Interviewer: The target is a nonstructural protein from Microvirus sp., possibly just one domain of it: MQTKAGSLRQNKLLNEVKMQVKLYTIRDTVAGECGPVFTAKNDGVAIRQACLLLHDPSLDVSDYALYCLGTFETESMEFLEKTPYEIDIIIAYKAFSERMETVNAMNTYVKEVK

The starting design is a 64-residue minibinder: DEREEERRELLLILQVLFYIIRKLVQEINESDDDDEKEKIKDIIRILFRKYQKYEKKYYKNFRQ

How does it sit?

Designer: Its first helix touches the target's Pro36, Val37 and Phe79. Its second runs from the target's Met77 and Phe72, across the strand holding Phe38 and Thr39, to a helix bearing Leu52 and Leu53. Nothing here is measured in a lab; structures and outcomes alike are computed.

Interviewer: The opening round is p.Tyr59Met/p.Phe62Ala. Binder Tyr59 hydrogen-bonds to the target's Pro36 backbone and rests on its Phe38, Gln49 and Leu53, while binder Phe62 also meets Leu53. What happens?

Designer: The modelled interface improves, making this the running best. Met59 keeps the target's Phe38 and Leu53, and Ala62 only grazes Leu53. The hydrogen bond seems dispensable, and less bulk may ease the fit, though neither change is isolated.

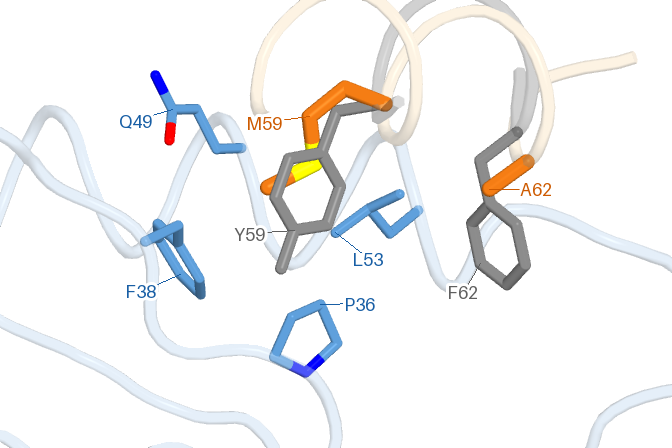
The p.Tyr59Met/p.Phe62Ala changes beside target Pro36, Phe38, Gln49 and Leu53, with old side chains gray, new ones orange and target residues blue. These views use one predicted model apiece and draw its polar contacts as dashes; some don't hold up in repeat predictions, and the text doesn't count them.

Interviewer: What about p.Glu55Asn/p.Met59Phe? Binder Glu55 touches target Phe38 and hydrogen-bonds to both backbone and side chain of target Thr39. Met59 lies on that Phe38 and Leu53.

Designer: The pair is computed to be unfavorable. Phe59 adds target Gln49, but Asn55 retains only the backbone bond, and binder Leu14 and Tyr51 stop packing against target Pro36 and Val37. Asparagine's shorter reach may be the cost.

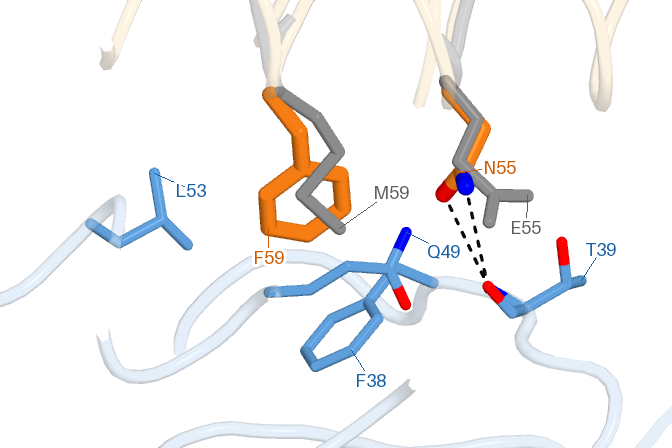
The p.Glu55Asn/p.Met59Phe changes near target Phe38, Thr39, Gln49 and Leu53, with the old binder overlaid on the new pose.

Interviewer: Next is p.Phe18Leu/p.Arg45Tyr. Binder Phe18 covers target Val37 and Phe79, and Arg45 leans on target Met77.

Designer: The modelled interface deteriorates sharply, leaving no reliable pose. Leucine may reach less far, or a rigid ring may fit poorly at 45, but there are no contacts to decide it.

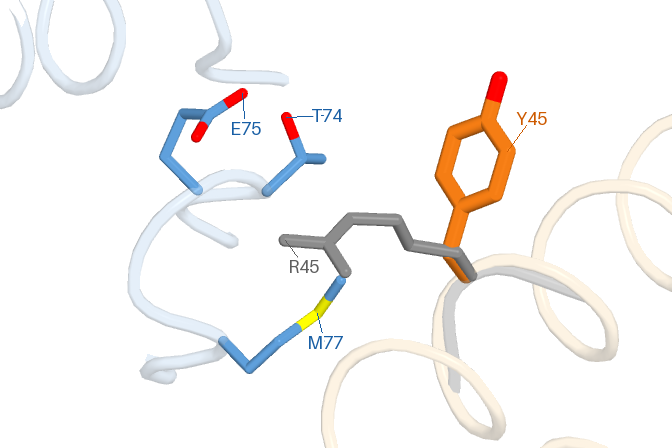
The p.Arg45Tyr change near target Thr74, Glu75 and Met77, overlaid on the earlier pose.

Interviewer: And p.Phe48Gln/p.Tyr51Ile? Binder Phe48 sits among target Val21, Thr39, Phe72 and Thr74. Tyr51 touches target Val37 and hydrogen-bonds to its backbone.

Designer: That is computed to be strongly unfavorable, and the binder cannot be placed with confidence. Glutamine puts a polar group on a largely nonpolar patch, and isoleucine has no hydroxyl for the bond. Either could matter.

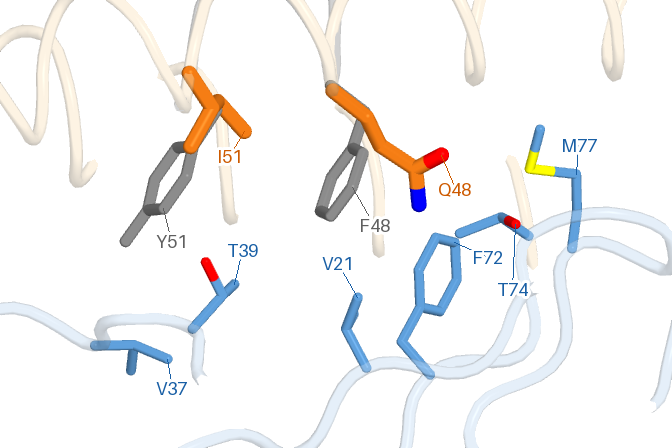
The p.Phe48Gln/p.Tyr51Ile changes near target Val21, Val37, Thr39 and Phe72, overlaid on the earlier pose.

Interviewer: How does p.Glu55Gln/p.Arg63Met fare? Binder Glu55 holds target Thr39 beside Phe38, and Arg63 touches target Leu52.

Designer: The modelled interface deteriorates. Both new residues keep those contacts, yet binder Leu14 and Tyr51 lose their packing on target Pro36 and Val37, and binder Gln52 loses its bond to Thr39. Glutamate's charge may matter, though the local contacts don't explain the result.

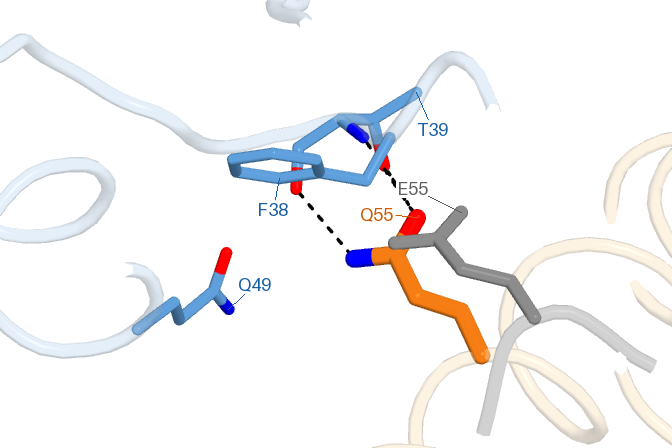
The p.Glu55Gln change beside target Phe38, Thr39 and Gln49.

Interviewer: Then p.Val25Pro/p.Phe48Leu/p.Glu55Gln. Binder Val25 meets target Phe79, Phe48 occupies the patch around target Phe72, and Glu55 bonds to target Thr39.

Designer: The set is computed to be highly unfavorable, with no trustworthy pose. Proline tends to break helices, leucine offers less surface than phenylalanine, and Gln55 is already under suspicion. Their shares can't be separated.

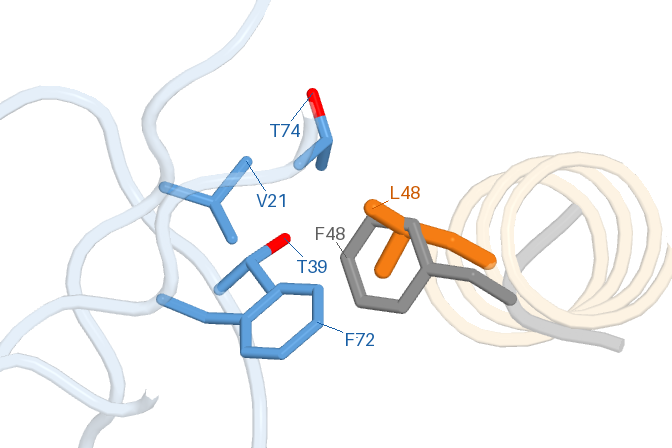
The p.Phe48Leu change among target Val21, Thr39, Phe72 and Thr74.

Interviewer: What of p.Phe18Tyr/p.Val25Gln/p.Ile44Ser? Binder Phe18 lies on target Val37 and Phe79, Val25 on Phe79 too, and Ile44 on target Met77.

Designer: The modelled interface holds about level, so the running best stays. All the replacements keep their partners. Binder Arg45 gains a salt bridge to target Glu75 and Phe48 reaches Met77, while some packing is lost, including that on target Val21. Gains and losses may cancel.

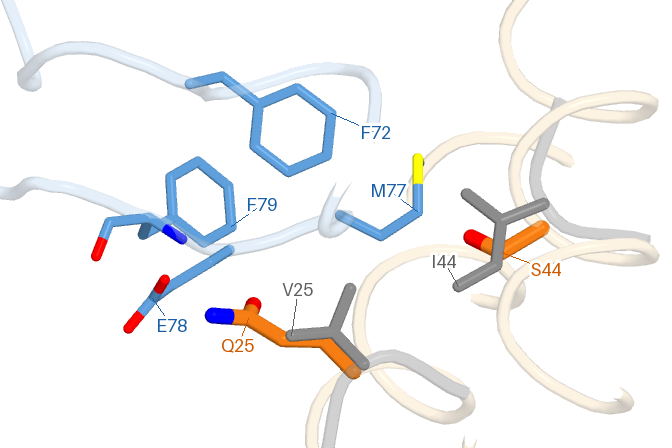
The p.Val25Gln/p.Ile44Ser changes near target Phe72, Met77 and Phe79.

Interviewer: Now p.Ile21Val/p.Lys41Arg/p.Met59Leu. Binder Ile21 just brushes target Phe79, Lys41 touches target Met77, and Met59 rests on target Phe38 and Leu53.

Designer: The modelled interface deteriorates severely, and the pose becomes uncertain. These are conservative swaps, and the contacts give no explanation. Leucine's branched shape might fit poorly at 59, or valine might weaken the first helix.

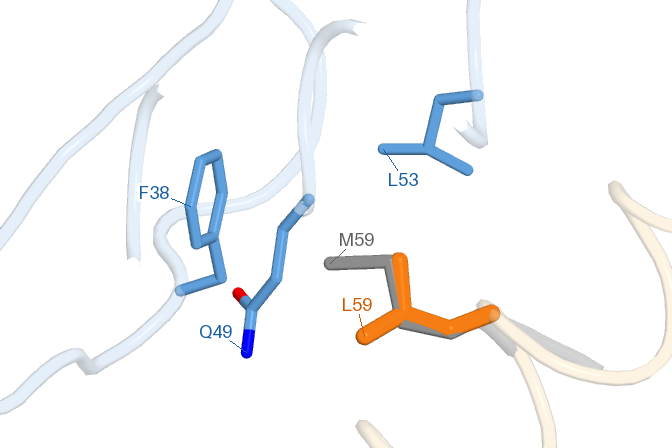
The p.Met59Leu change near target Phe38, Gln49 and Leu53, overlaid on the earlier pose.

Interviewer: And p.Phe18Pro/p.Ile28Thr/p.Tyr58Ile? Binder Phe18 spans target Val37 and Phe79, Ile28 skims target Met77, and Tyr58 lies against target Pro36.

Designer: This is computed to be very unfavorable, without a dependable pose. Proline in mid-helix is the natural suspect, since it lacks the backbone hydrogen a helix needs, but the ring at 58 goes too.

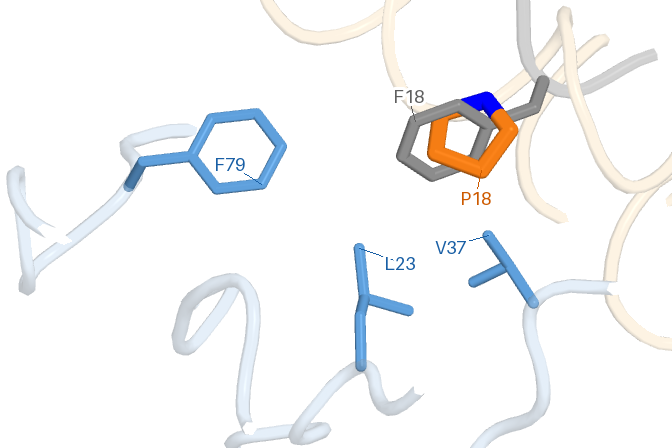
The p.Phe18Pro change near target Leu23, Val37 and Phe79.

Interviewer: Take p.Leu14Gln/p.Arg45Phe/p.Glu55Asp. Binder Leu14 touches target Pro36, Arg45 target Met77, and Glu55 target Phe38 and Thr39.

Designer: The modelled interface deteriorates greatly, and no placement is convincing. Aspartate keeps the charge but may fall short of Thr39. A polar residue at 14 or a ring at 45 could also contribute.

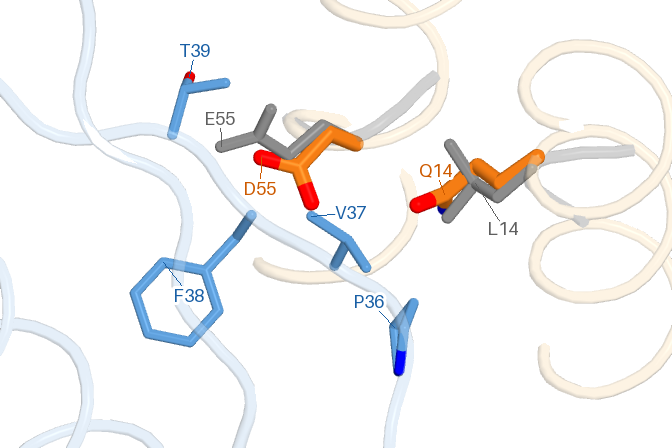
The p.Leu14Gln/p.Glu55Asp changes near target Pro36, Phe38 and Thr39, overlaid on the earlier pose.

Interviewer: What does p.Ile44Ala/p.Met59Phe do? Binder Ile44 meets target Met77, and Met59 meets target Phe38 and Leu53.

Designer: It is computed to be favorable and becomes the running best. Ala44 still touches Met77, Phe59 adds target Gln49, and binder Arg45 forms a salt bridge and backbone bond with target Glu75, although binder Lys41 and Phe48 shed some packing. That bridge also appears with Ser44, so a small residue there may let the helix settle. Phe59 working here points toward Asn55 as the earlier problem.

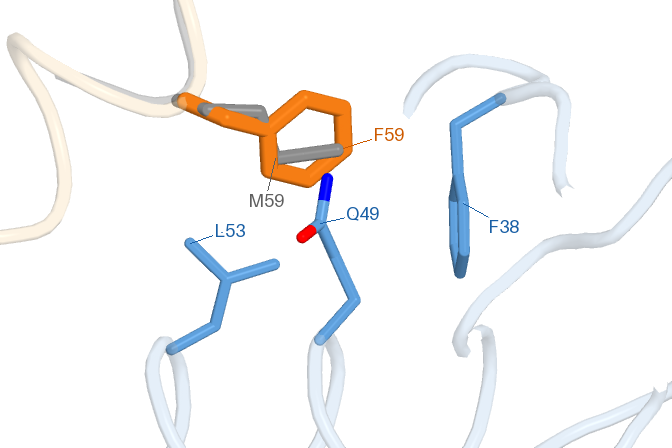
The p.Met59Phe change beside target Phe38, Gln49 and Leu53.

Interviewer: Next, p.Val25Lys/p.Arg63Met. Binder Val25 now nestles against target Phe72, Met77 and Phe79, and Arg63 touches target Leu52.

Designer: The modelled interface deteriorates steeply. Lys25 keeps Phe72 and bonds to the Met77 backbone but gives up packing on Met77 and Phe79. Met63 still meets Leu52. A charge probably suits that greasy cluster poorly, though Met63 has now appeared in two setbacks.

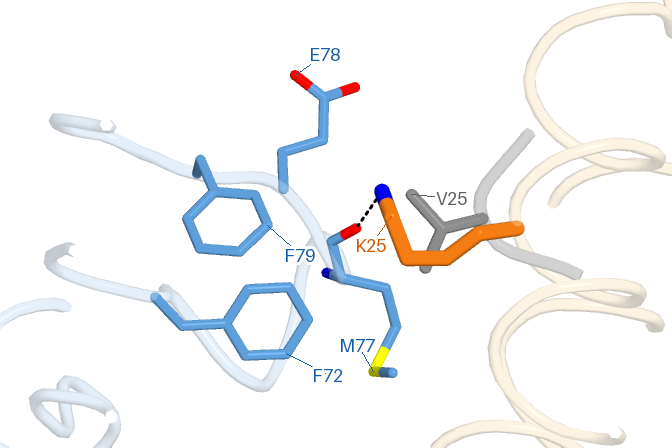
The p.Val25Lys change beside target Phe72, Met77 and Phe79.

Interviewer: And p.Val25Gln/p.Tyr51Phe? Binder Val25 fills that same cluster, while Tyr51 touches target Val37 and bonds to its backbone.

Designer: The pair is computed to be strongly unfavorable. Gln25 trades its packing for a bond to the Met77 backbone, Phe51 scarcely reaches target Val37 and Thr39, and binder Arg45 loses its salt bridge. Gln25 is tolerated in the earlier round, where it keeps Phe79, so the missing hydroxyl at 51 may be responsible, or position 25 may have become more demanding.

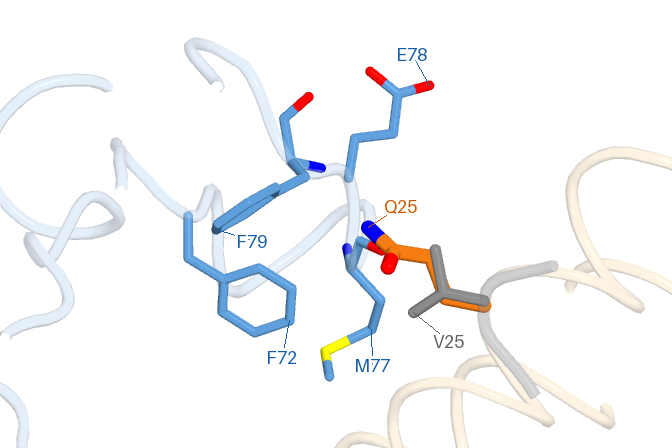
The p.Val25Gln change beside target Phe72, Met77 and Phe79.

Interviewer: How about p.Leu11Ala/p.Lys41Arg/p.Arg63Ala? Binder Leu11 touches target Pro36, Lys41 target Ser76, and Arg63 target Leu52.

Designer: The modelled interface improves, giving a new running best. Both alanines keep their partners, and Arg41 adds a bond to the Ser76 backbone. Binder Gln15 reaches Pro36 and Ala62 reaches Leu52, suggesting that smaller side chains allow a closer approach. The gain comes even though binder Glu4 nears the like-charged target Asp56, Tyr51 stops packing on Val37, and binder Gln52 loses its bond to Thr39. No single change can take the credit.

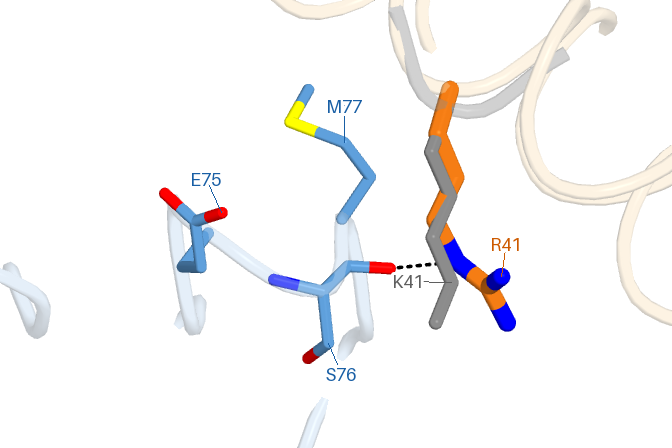
The p.Lys41Arg change beside target Glu75, Ser76 and Met77.

Interviewer: Then p.Arg45Ser/p.Tyr58Phe. Binder Arg45 touches target Met77 and holds target Glu75 by a salt bridge and backbone bond. Tyr58 lies on target Pro36 and Leu53.

Designer: It is computed to be roughly neutral and isn't kept. Ser45 retains only Met77, which binder Arg41 now also touches, and Phe58 keeps both partners. Neither the bridge nor the hydroxyl at 58 looks essential.

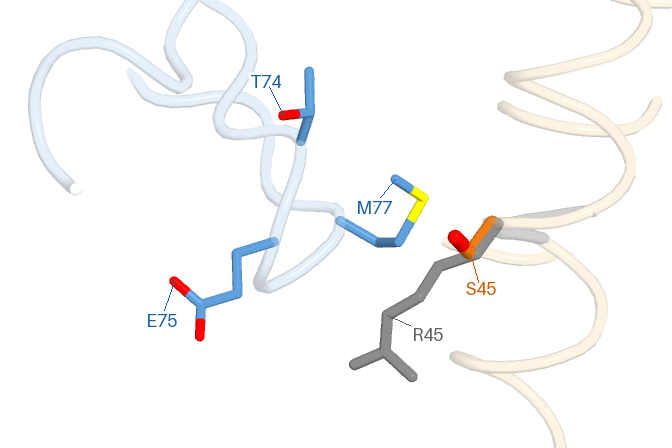
The p.Arg45Ser change near target Thr74, Glu75 and Met77.

Interviewer: And p.Phe18Met/p.Arg45Lys? Binder Phe18 covers target Val37 and Phe79, and Arg45 engages target Glu75 and Met77.

Designer: The modelled interface is essentially unchanged, so the running best stands. Both replacements reproduce those contacts, while binder Arg41 gains Met77 and Val25 slips off target Phe72. Methionine's long nonpolar chain can apparently stand in for the ring.

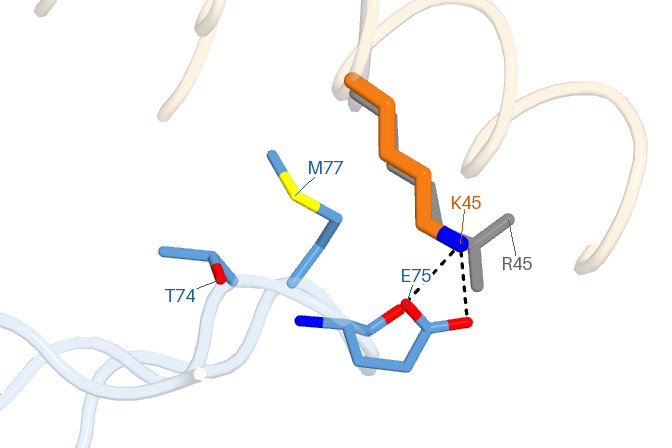
The p.Arg45Lys change near target Thr74, Glu75 and Met77.

Interviewer: Which design comes out best overall?

Designer: The one carrying p.Leu11Ala/p.Lys41Arg/p.Ile44Ala/p.Tyr59Phe/p.Phe62Ala/p.Arg63Ala. Its interface is predicted with confidence and is computed to be far more favorable than the starting one.

Its sequence is: DEREEERRELALILQVLFYIIRKLVQEINESDDDDEKEKIRDIARILFRKYQKYEKKYFKNAAQ

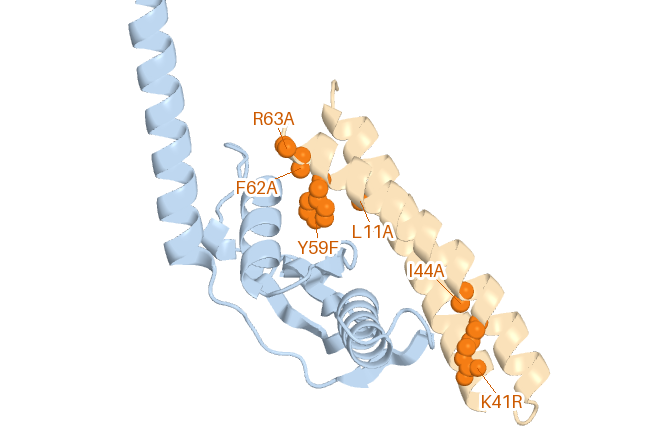
The whole final complex, with the target pale blue, the binder pale orange and side chains that differ from the start as orange spheres.

Interviewer: So what does this target want from a binder?

Designer: With the caution that changes always come in groups, the predictions favor a core of binder Phe48 on the target's Phe72 patch, Tyr51 bonded to the target's Val37 backbone, and Glu55 bonded to target Thr39. They favor nonpolar cover around it: phenylalanine, tyrosine or methionine at 18 and valine at 25 over target Phe79, a ring at 58 on target Pro36, and phenylalanine or methionine at 59 against target Phe38 and Leu53. Alanine suits binder positions 11, 44, 62 and 63, arginine fits at 41, and 45 accepts arginine, lysine or serine.

They argue against proline within the first helix, lysine at 25, aromatic rings at 45, methionine at 63, and replacing Phe48, Tyr51 or Glu55, even with a close relative.